Q: What is the target, and where does the binder sit?

A: It is the toxin subunit of an Actinomyces toxin-antitoxin system. The site spans a phenylalanine-rich helical patch bordered by charged residues, a short strand and an adjoining loop. A 93-residue minibinder lays its first and third helices across it. All structures and changes in binding here come from computation, not measurement.

Q: The target sequence is: MAVKVAIDTKALSDVCARFGVARLRVFGSVLTERFDPRTSDIDFLVDFQAGREDRFADFFGLQDELTRIFGRKIDLVIADSVKNPYFKSSALRGAADVYAA

The starting binder is: SKELKEYEKYIIEELKENLKEGFAYVRRESKASKKEIKKIEKVLTNIYNEFVRLVKEAVENLGLEEAIELINLLQKRYKEKILKEVKEFLDAQ

Co-folded model of the target and the binder:
């Protein structure tokens, strides 16, 4: 699937490393023709590395930096696939990777 | 079922851990009075109690696959709501 927004890969990688991101994906309208490059929110699905000491600080820090990088509102969703044995999310269907540690 | 009861227990413990982390984050990051901190902690606790009730209702009323799907959505909504309340409280400082 084609991601409908330009990605500053260096900035994204630096931020993801800083906040202990194991995997970052995009899903939703950013993968579709409905995505408006000027106004649409970008939906992210994040998996954090194990053993993070402050998951609230990681979440809010990542959200702020993604907002800065992409210049628009960000919807950031935590994936539970590392810790949740029954995790089954339609959000993962068709999601595209933009960072992996 | 035994499987669903085990999942219920796992999820409720995760909601509780998230709540405790929220309390710790608010206490560390806020300059608000003790009284104001107790107020936000009560708001967060009310959210936790409501979502525990919804999880238990799903277990009692739905089949295995339907219950797991709803409970996963509830957990996502709970985390989003807790994070939103914490951010709004800290931004109002």
């Amino acid at each position: 699937m084609a991601v409908k927004v330009a990605i500053d890969t260096k900035a994204l990688s630096d931020v993801c490393a800083r906040f202990g991101v194991a995997r970052l994906r995009v899903f939703g309208s950013v993968l579709t023709e409905r995505f408006d490059p000027r106004t649409s929110d970008i939906d992210f699905l994040v998996d954090f590395q194990a053993g993070r000491e402050d998951r609230f600080a990681d979440f809010f820090g990542l959200q702020d930096e993604l907002t800065r990088i992409f210049g628009r509102k960000i919807d950031l969703v935590i994936a539970d696939s590392v810790k949740n044995p029954y995790f089954k999310s339609s959000a993962l269907r068709g999601a595209a990777d933009v960072y992996a540690a | 079922s035994k499987e669903l009861k085990e999942y219920e227990k796992y999820i409720i413990e995760e909601l509780k851990e998230n709540l405790k982390e929220g309390f710790a984050y608010v206490r560390r990051e806020s300059k608000a009075s003790k009284k104001e901190i107790k107020k936000i902690e009560k708001v967060l606790t009310n959210i936790y109690n409501e979502f525990v009730r919804l999880v238990k209702e799903a277990v009692e009323n739905l089949g295995l696959e339907e219950a797991i799907e709803l409970i996963n959505l509830l957990q996502k909504r709970y985390k989003e709501k807790i994070l939103k309340e914490v951010k709004e409280f800290l931004d109002a400082q």

Call the best design so far the reference. What does the binder swap E3M do?

A: E3, in helix 1, rests against target Y86. The swap is predicted to be tolerated, leaving the reference unchanged. Methionine simply keeps that contact.

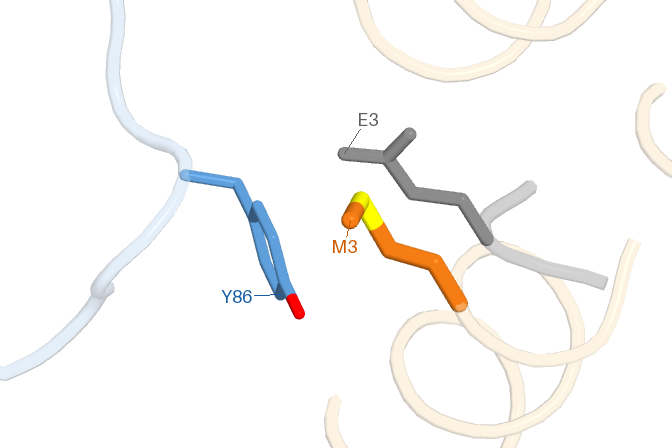
E3M beside target Y86, with the old side chain gray, the new one orange and target residues blue. Only one of the repeated predictions is pictured each time, with dashes for its possible hydrogen bonds; a bond that most other predictions lack is treated as absent in the text.

Q: What about K76L/E80Q in helix 3?

A: K76 lies against target V77, which E80 only grazes. Predicted affinity rises sharply, and this becomes the reference. L76 meets target A79, Q80 remains peripheral, and binder N72 and K79 gain contacts with target F87 and I78, respectively. Leucine may suit this nonpolar stretch, though neither swap is tested alone.

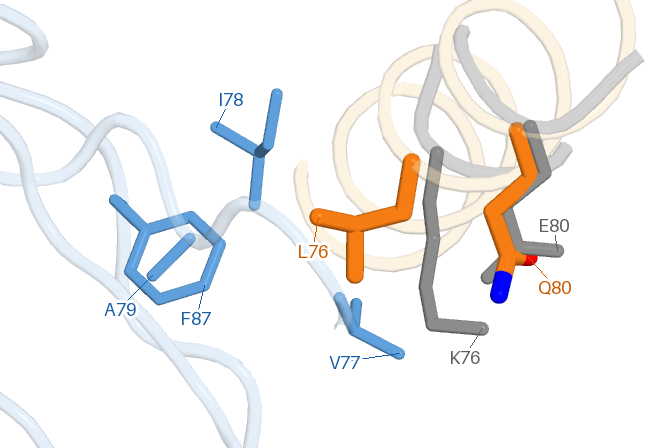
K76L/E80Q with target V77, I78, A79 and F87.

Q: And L83P?

A: L83, in helix 3, touches target F56, F59 and F60. Predicted binding is about the same, so the reference stands. Proline usually strains a helix, but here it retains those contacts, which may explain the tolerance.

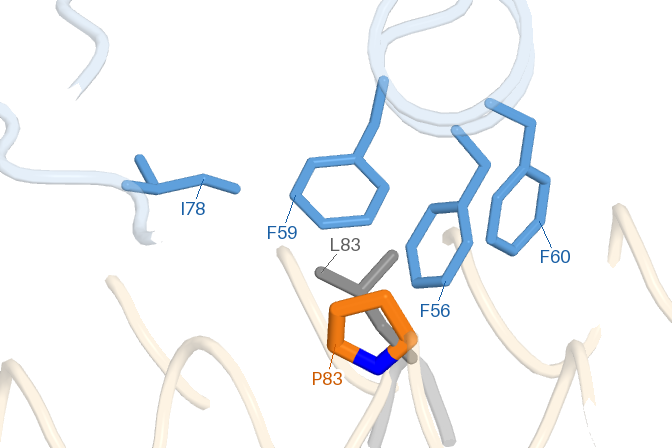
L83P among target F56, F59, F60 and I78.

Q: How does E14F fare?

A: E14, in helix 1, sits near the similarly charged target D80. The variant is a poorer predicted binder and is dropped. F14 leans on D80, but binder N18 loses target F56. Any relief of repulsion seems to be outweighed.

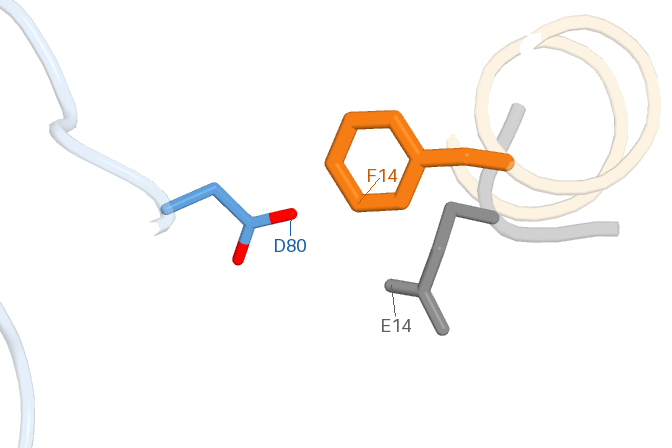
E14F beside target D80.

Q: What happens with G22D/I68F?

A: G22, in helix 1, grazes target F56, while I68, in helix 3, contacts target Y86. Predicted affinity falls, so neither is kept. D22 touches F56 and forms a salt bridge with target R55, and F68 retains Y86. However, binder N18 and E21 lose F56, perhaps through crowding at position 22.

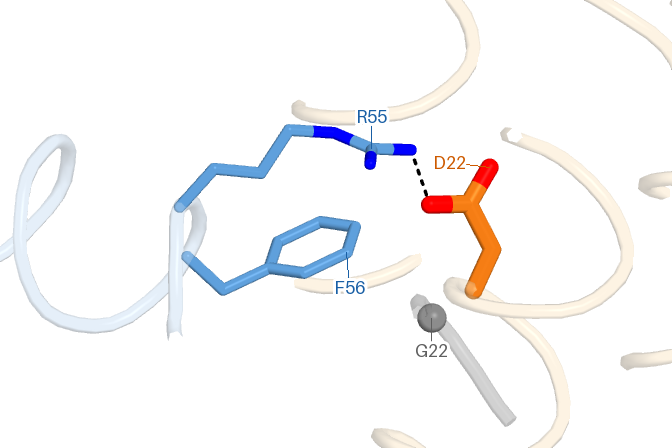
G22D with target R55 and F56.

Q: And G22W alone?

A: This replaces the same glycine at the edge of target F56. It is predicted to be severely damaging and is discarded. No reliable bound arrangement emerges; tryptophan probably needs more room than is available.

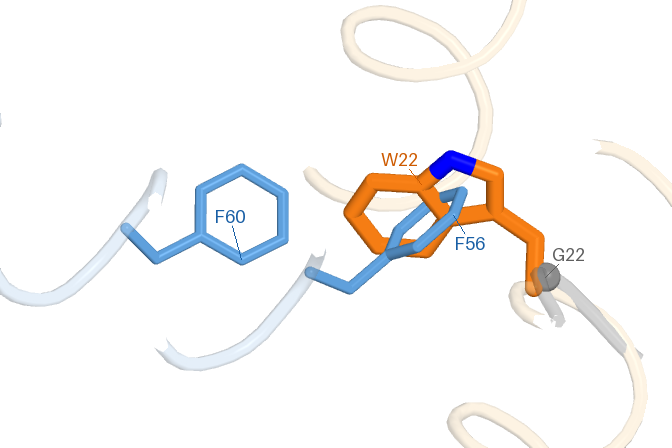
G22W overlaid on the reference, near target F56 and F60.

Q: What does Y25L/Q75E do?

A: Y25, in helix 1, covers target F56, A57 and F60, while Q75, in helix 3, hydrogen-bonds to target D80 and N84. Predicted binding is far weaker, and the reference stays. The binder cannot be placed with confidence. Lost aromatic packing or a new negative charge near D80 could be responsible.

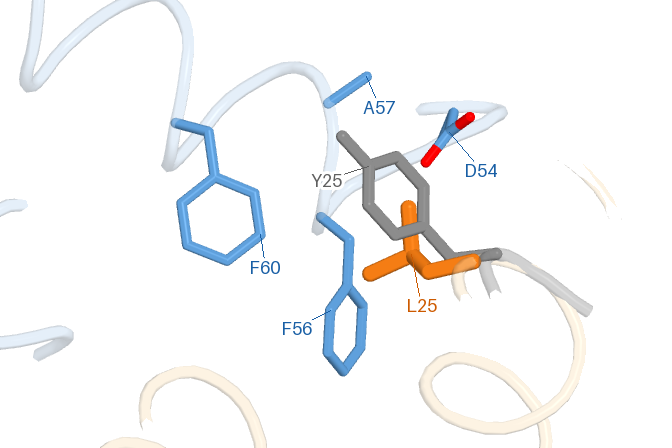
Y25L overlaid on the reference, with target D54, F56, A57 and F60.

Q: How about G22Y?

A: Again the starting point is glycine brushing target F56. This is a much poorer predicted binder and is set aside. Its placement is uncertain, but every replacement tried here is consistent with a tight space.

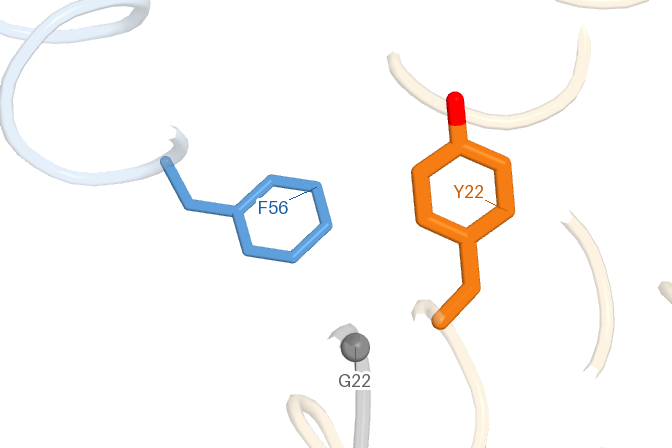
G22Y beside target F56.

Q: What comes of E21F/N72I?

A: E21, in helix 1, pairs with target R55 and touches F56; N72, in helix 3, meets target F87. Predicted affinity falls, and the pair is dropped. The binder shifts, leaving F21 without a lasting contact while I72 lies against target Y86 and F87. The lost salt bridge may contribute, though the shift obscures the cause.

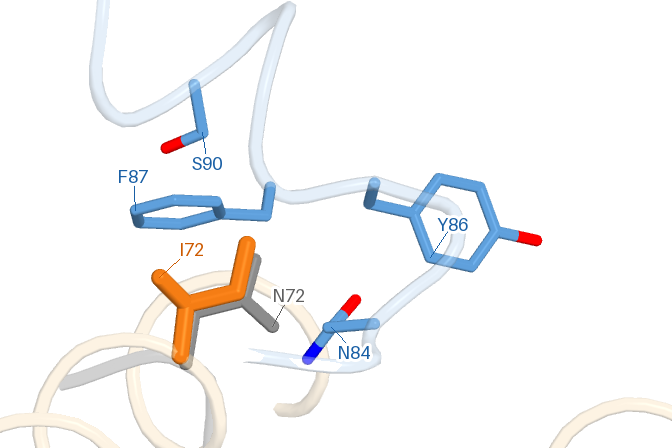
N72I with target N84, Y86, F87 and S90, the old binder overlaid on the new.

Q: And Y10S?

A: Y10, in helix 1, hydrogen-bonds to the target backbone at K83 and N84 and rests on N84 and P85. The swap is predicted to be tolerated, without replacing the reference. Serine makes no persistent contact. Binder E3 and L76 pick up target Y86 and F87, respectively, possibly compensating.

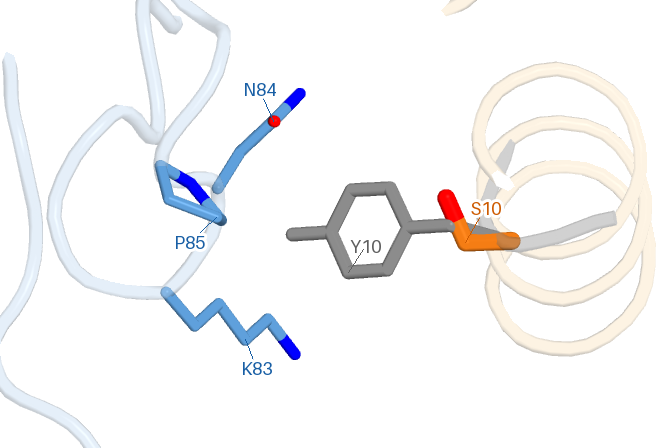
Y10S with target K83, N84 and P85.

Q: What about the I68T/V86L trial?

A: In helix 3, I68 touches target Y86, and V86 sits against target F56 and F60. Predicted binding is much weaker, so both are rejected. With no dependable model of the complex, either reduced nonpolar contact at 68 or crowding at 86 is plausible.

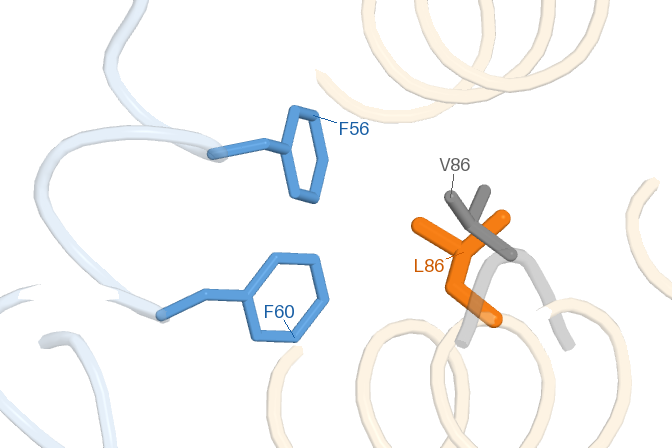
V86L beside target F56 and F60.

Q: How does N18D/L76I compare?

A: N18, in helix 1, contacts target F56, and L76 contacts target A79. Predicted affinity holds level, and the reference remains. D18 forms a salt bridge with target R55, while I76 only skims target V77, I78 and A79. A gain and a loss may cancel.

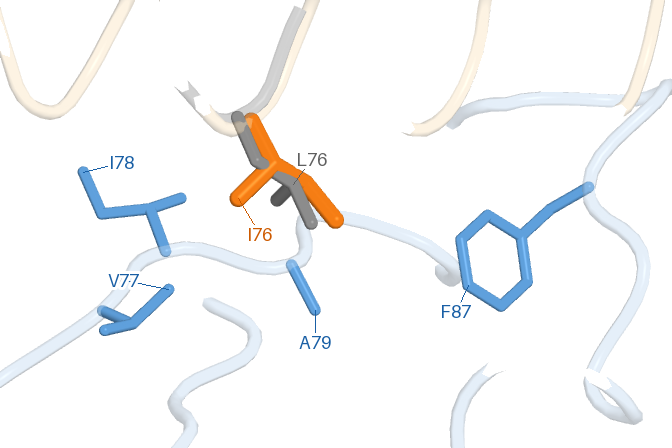
L76I with target V77, I78, A79 and F87.

Q: And G63E?

A: G63 lies in a binder loop with no regular target contact. Predicted binding is essentially unchanged, so glycine stays. Glutamate finds no partner either, presumably being too far away.

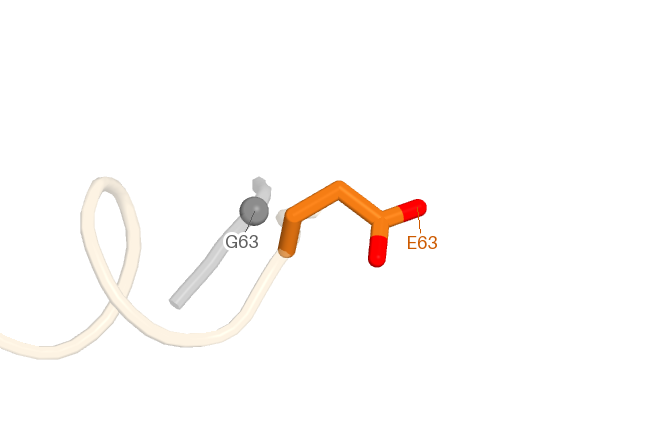
G63E, with no target residue near enough to show.

Q: What does E69W/V86T do?

A: E69, in helix 3, lightly brushes target K88 and S90, while V86 meets target F56 and F60. The pair is predicted to be highly damaging and is not kept. The new contacts are uncertain. Tryptophan may be too bulky, or threonine's hydroxyl may suit the phenylalanines poorly.

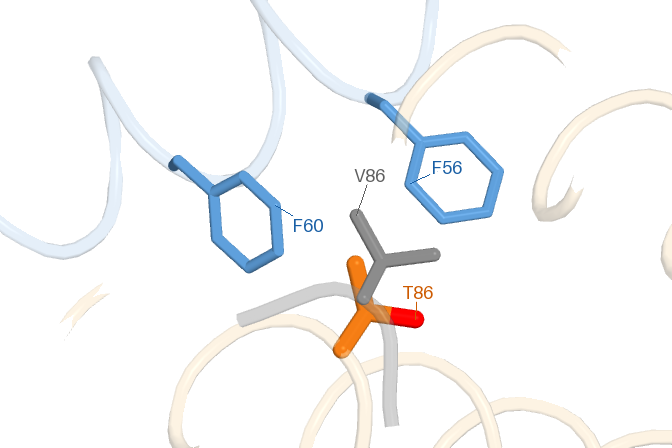
V86T beside target F56 and F60.

Q: What happens with K87R?

A: K87, in helix 3, lies along target F60. Predicted binding is stronger, making this the reference. Arginine keeps F60, hydrogen-bonds to target Q63 and forms a salt bridge with target D64. Its longer reach and broad charged tip probably allow it to span both nonpolar and polar surfaces.

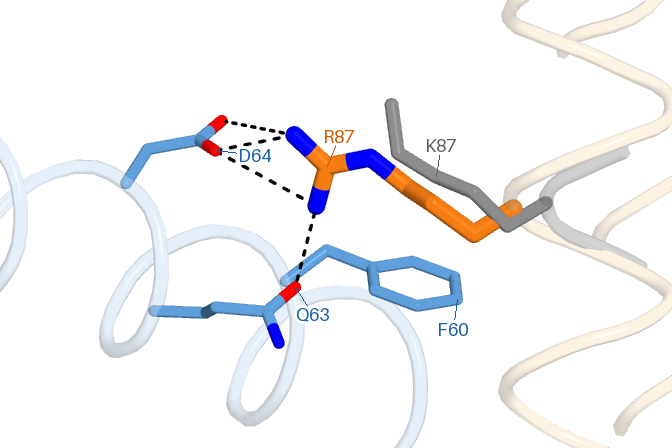
K87R with target F60, Q63 and D64.

Q: And R87W?

A: R87 engages target F60, Q63 and D64. Predicted affinity falls steeply, so arginine stays. Tryptophan retains only F60, suggesting that a large ring cannot replace the polar bonds.

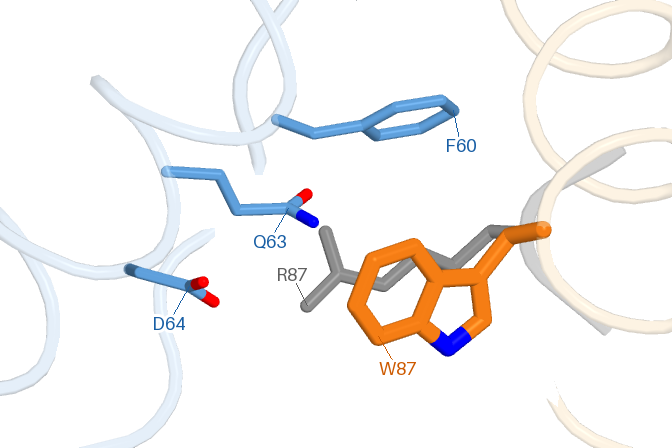
R87W with target F60, Q63 and D64.

Q: How about Q75N/R87L?

A: Q75 hydrogen-bonds to target D80 and N84, and R87 spans target F60, Q63 and D64. This is a poorer predicted binder and is dropped. N75 scarcely reaches D80, and L87 keeps only F60. Lost polar bonds at either position could account for it.

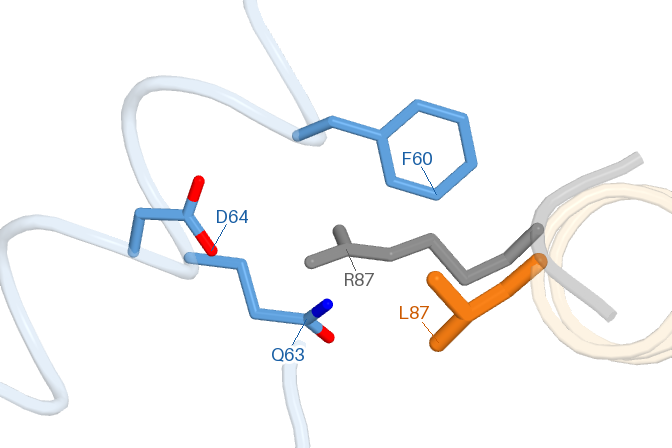
R87L with target F60, Q63 and D64.

Q: What comes of Y10F/V86M?

A: Y10 bonds to the target backbone at K83 and N84, while V86 contacts target F56 and F60. Predicted binding is weaker, and the reference holds. F10 touches N84 without those hydrogen bonds; M86 keeps both phenylalanines. The earlier tolerance of Y10S casts suspicion on methionine, but this trial cannot separate them.

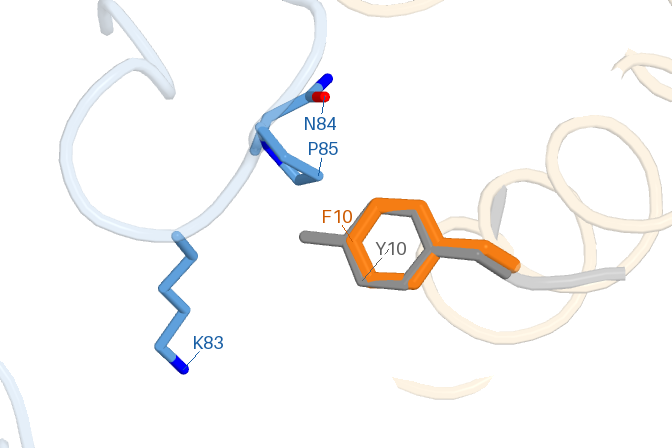
Y10F with target K83, N84 and P85.

Q: And N18F?

A: N18 rests against target F56. The variant is a better predicted binder and becomes the reference. Phenylalanine reaches target R55, F56 and I78, likely filling space between the helical patch and the strand. Meanwhile, binder E14 switches its salt bridge from target K83 to R55, and Q75 loses its hydrogen bonds to target D80 and N84.

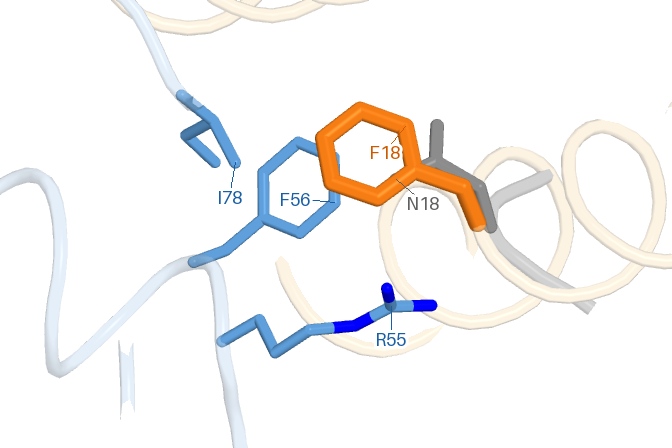
N18F with target R55, F56 and I78.

Q: Which design ranks highest overall?

A: The one carrying N18F/K76L/E80Q/K87R, a far better predicted binder than the start, with a confidently modelled interface. Its sequence is: SKELKEYEKYIIEELKEFLKEGFAYVRRESKASKKEIKKIEKVLTNIYNEFVRLVKEAVENLGLEEAIELINLLQLRYKQKILKEVREFLDAQ

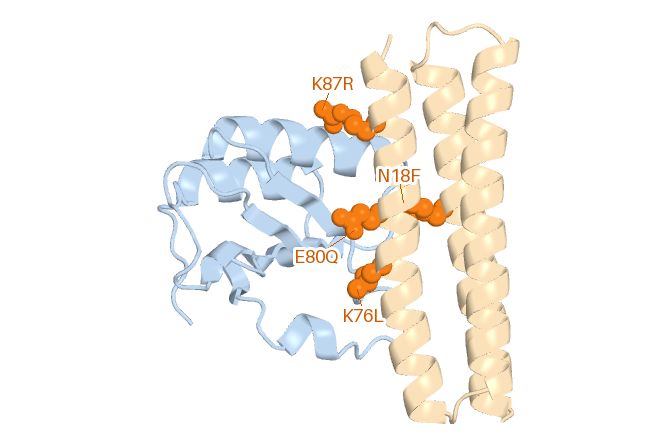
The whole final complex, with the target pale blue, the binder pale orange and side chains that differ from the start as orange spheres.

Q: So what does this target want from a binder?

A: The predictions favor nonpolar cover over target F56, F59, F60 and I78, supplied by binder F18, Y25, I82, L83 and V86. They favor arginine at binder position 87, reaching target Q63 and D64, and an aliphatic residue at 76 near target V77, A79 and F87, although that gain comes together with E80Q. Around this core, binder E21, R28 and K79 pair with target R55, D54 and D80, respectively.

Binder positions 3, 10 and 63 each accept a swap with little predicted effect. The predictions argue for keeping glycine at 22, and against phenylalanine at 14 or a nonpolar replacement for R87. They also favor retaining Y25, Q75 and the compact, nonpolar V86, though that evidence comes only from paired swaps.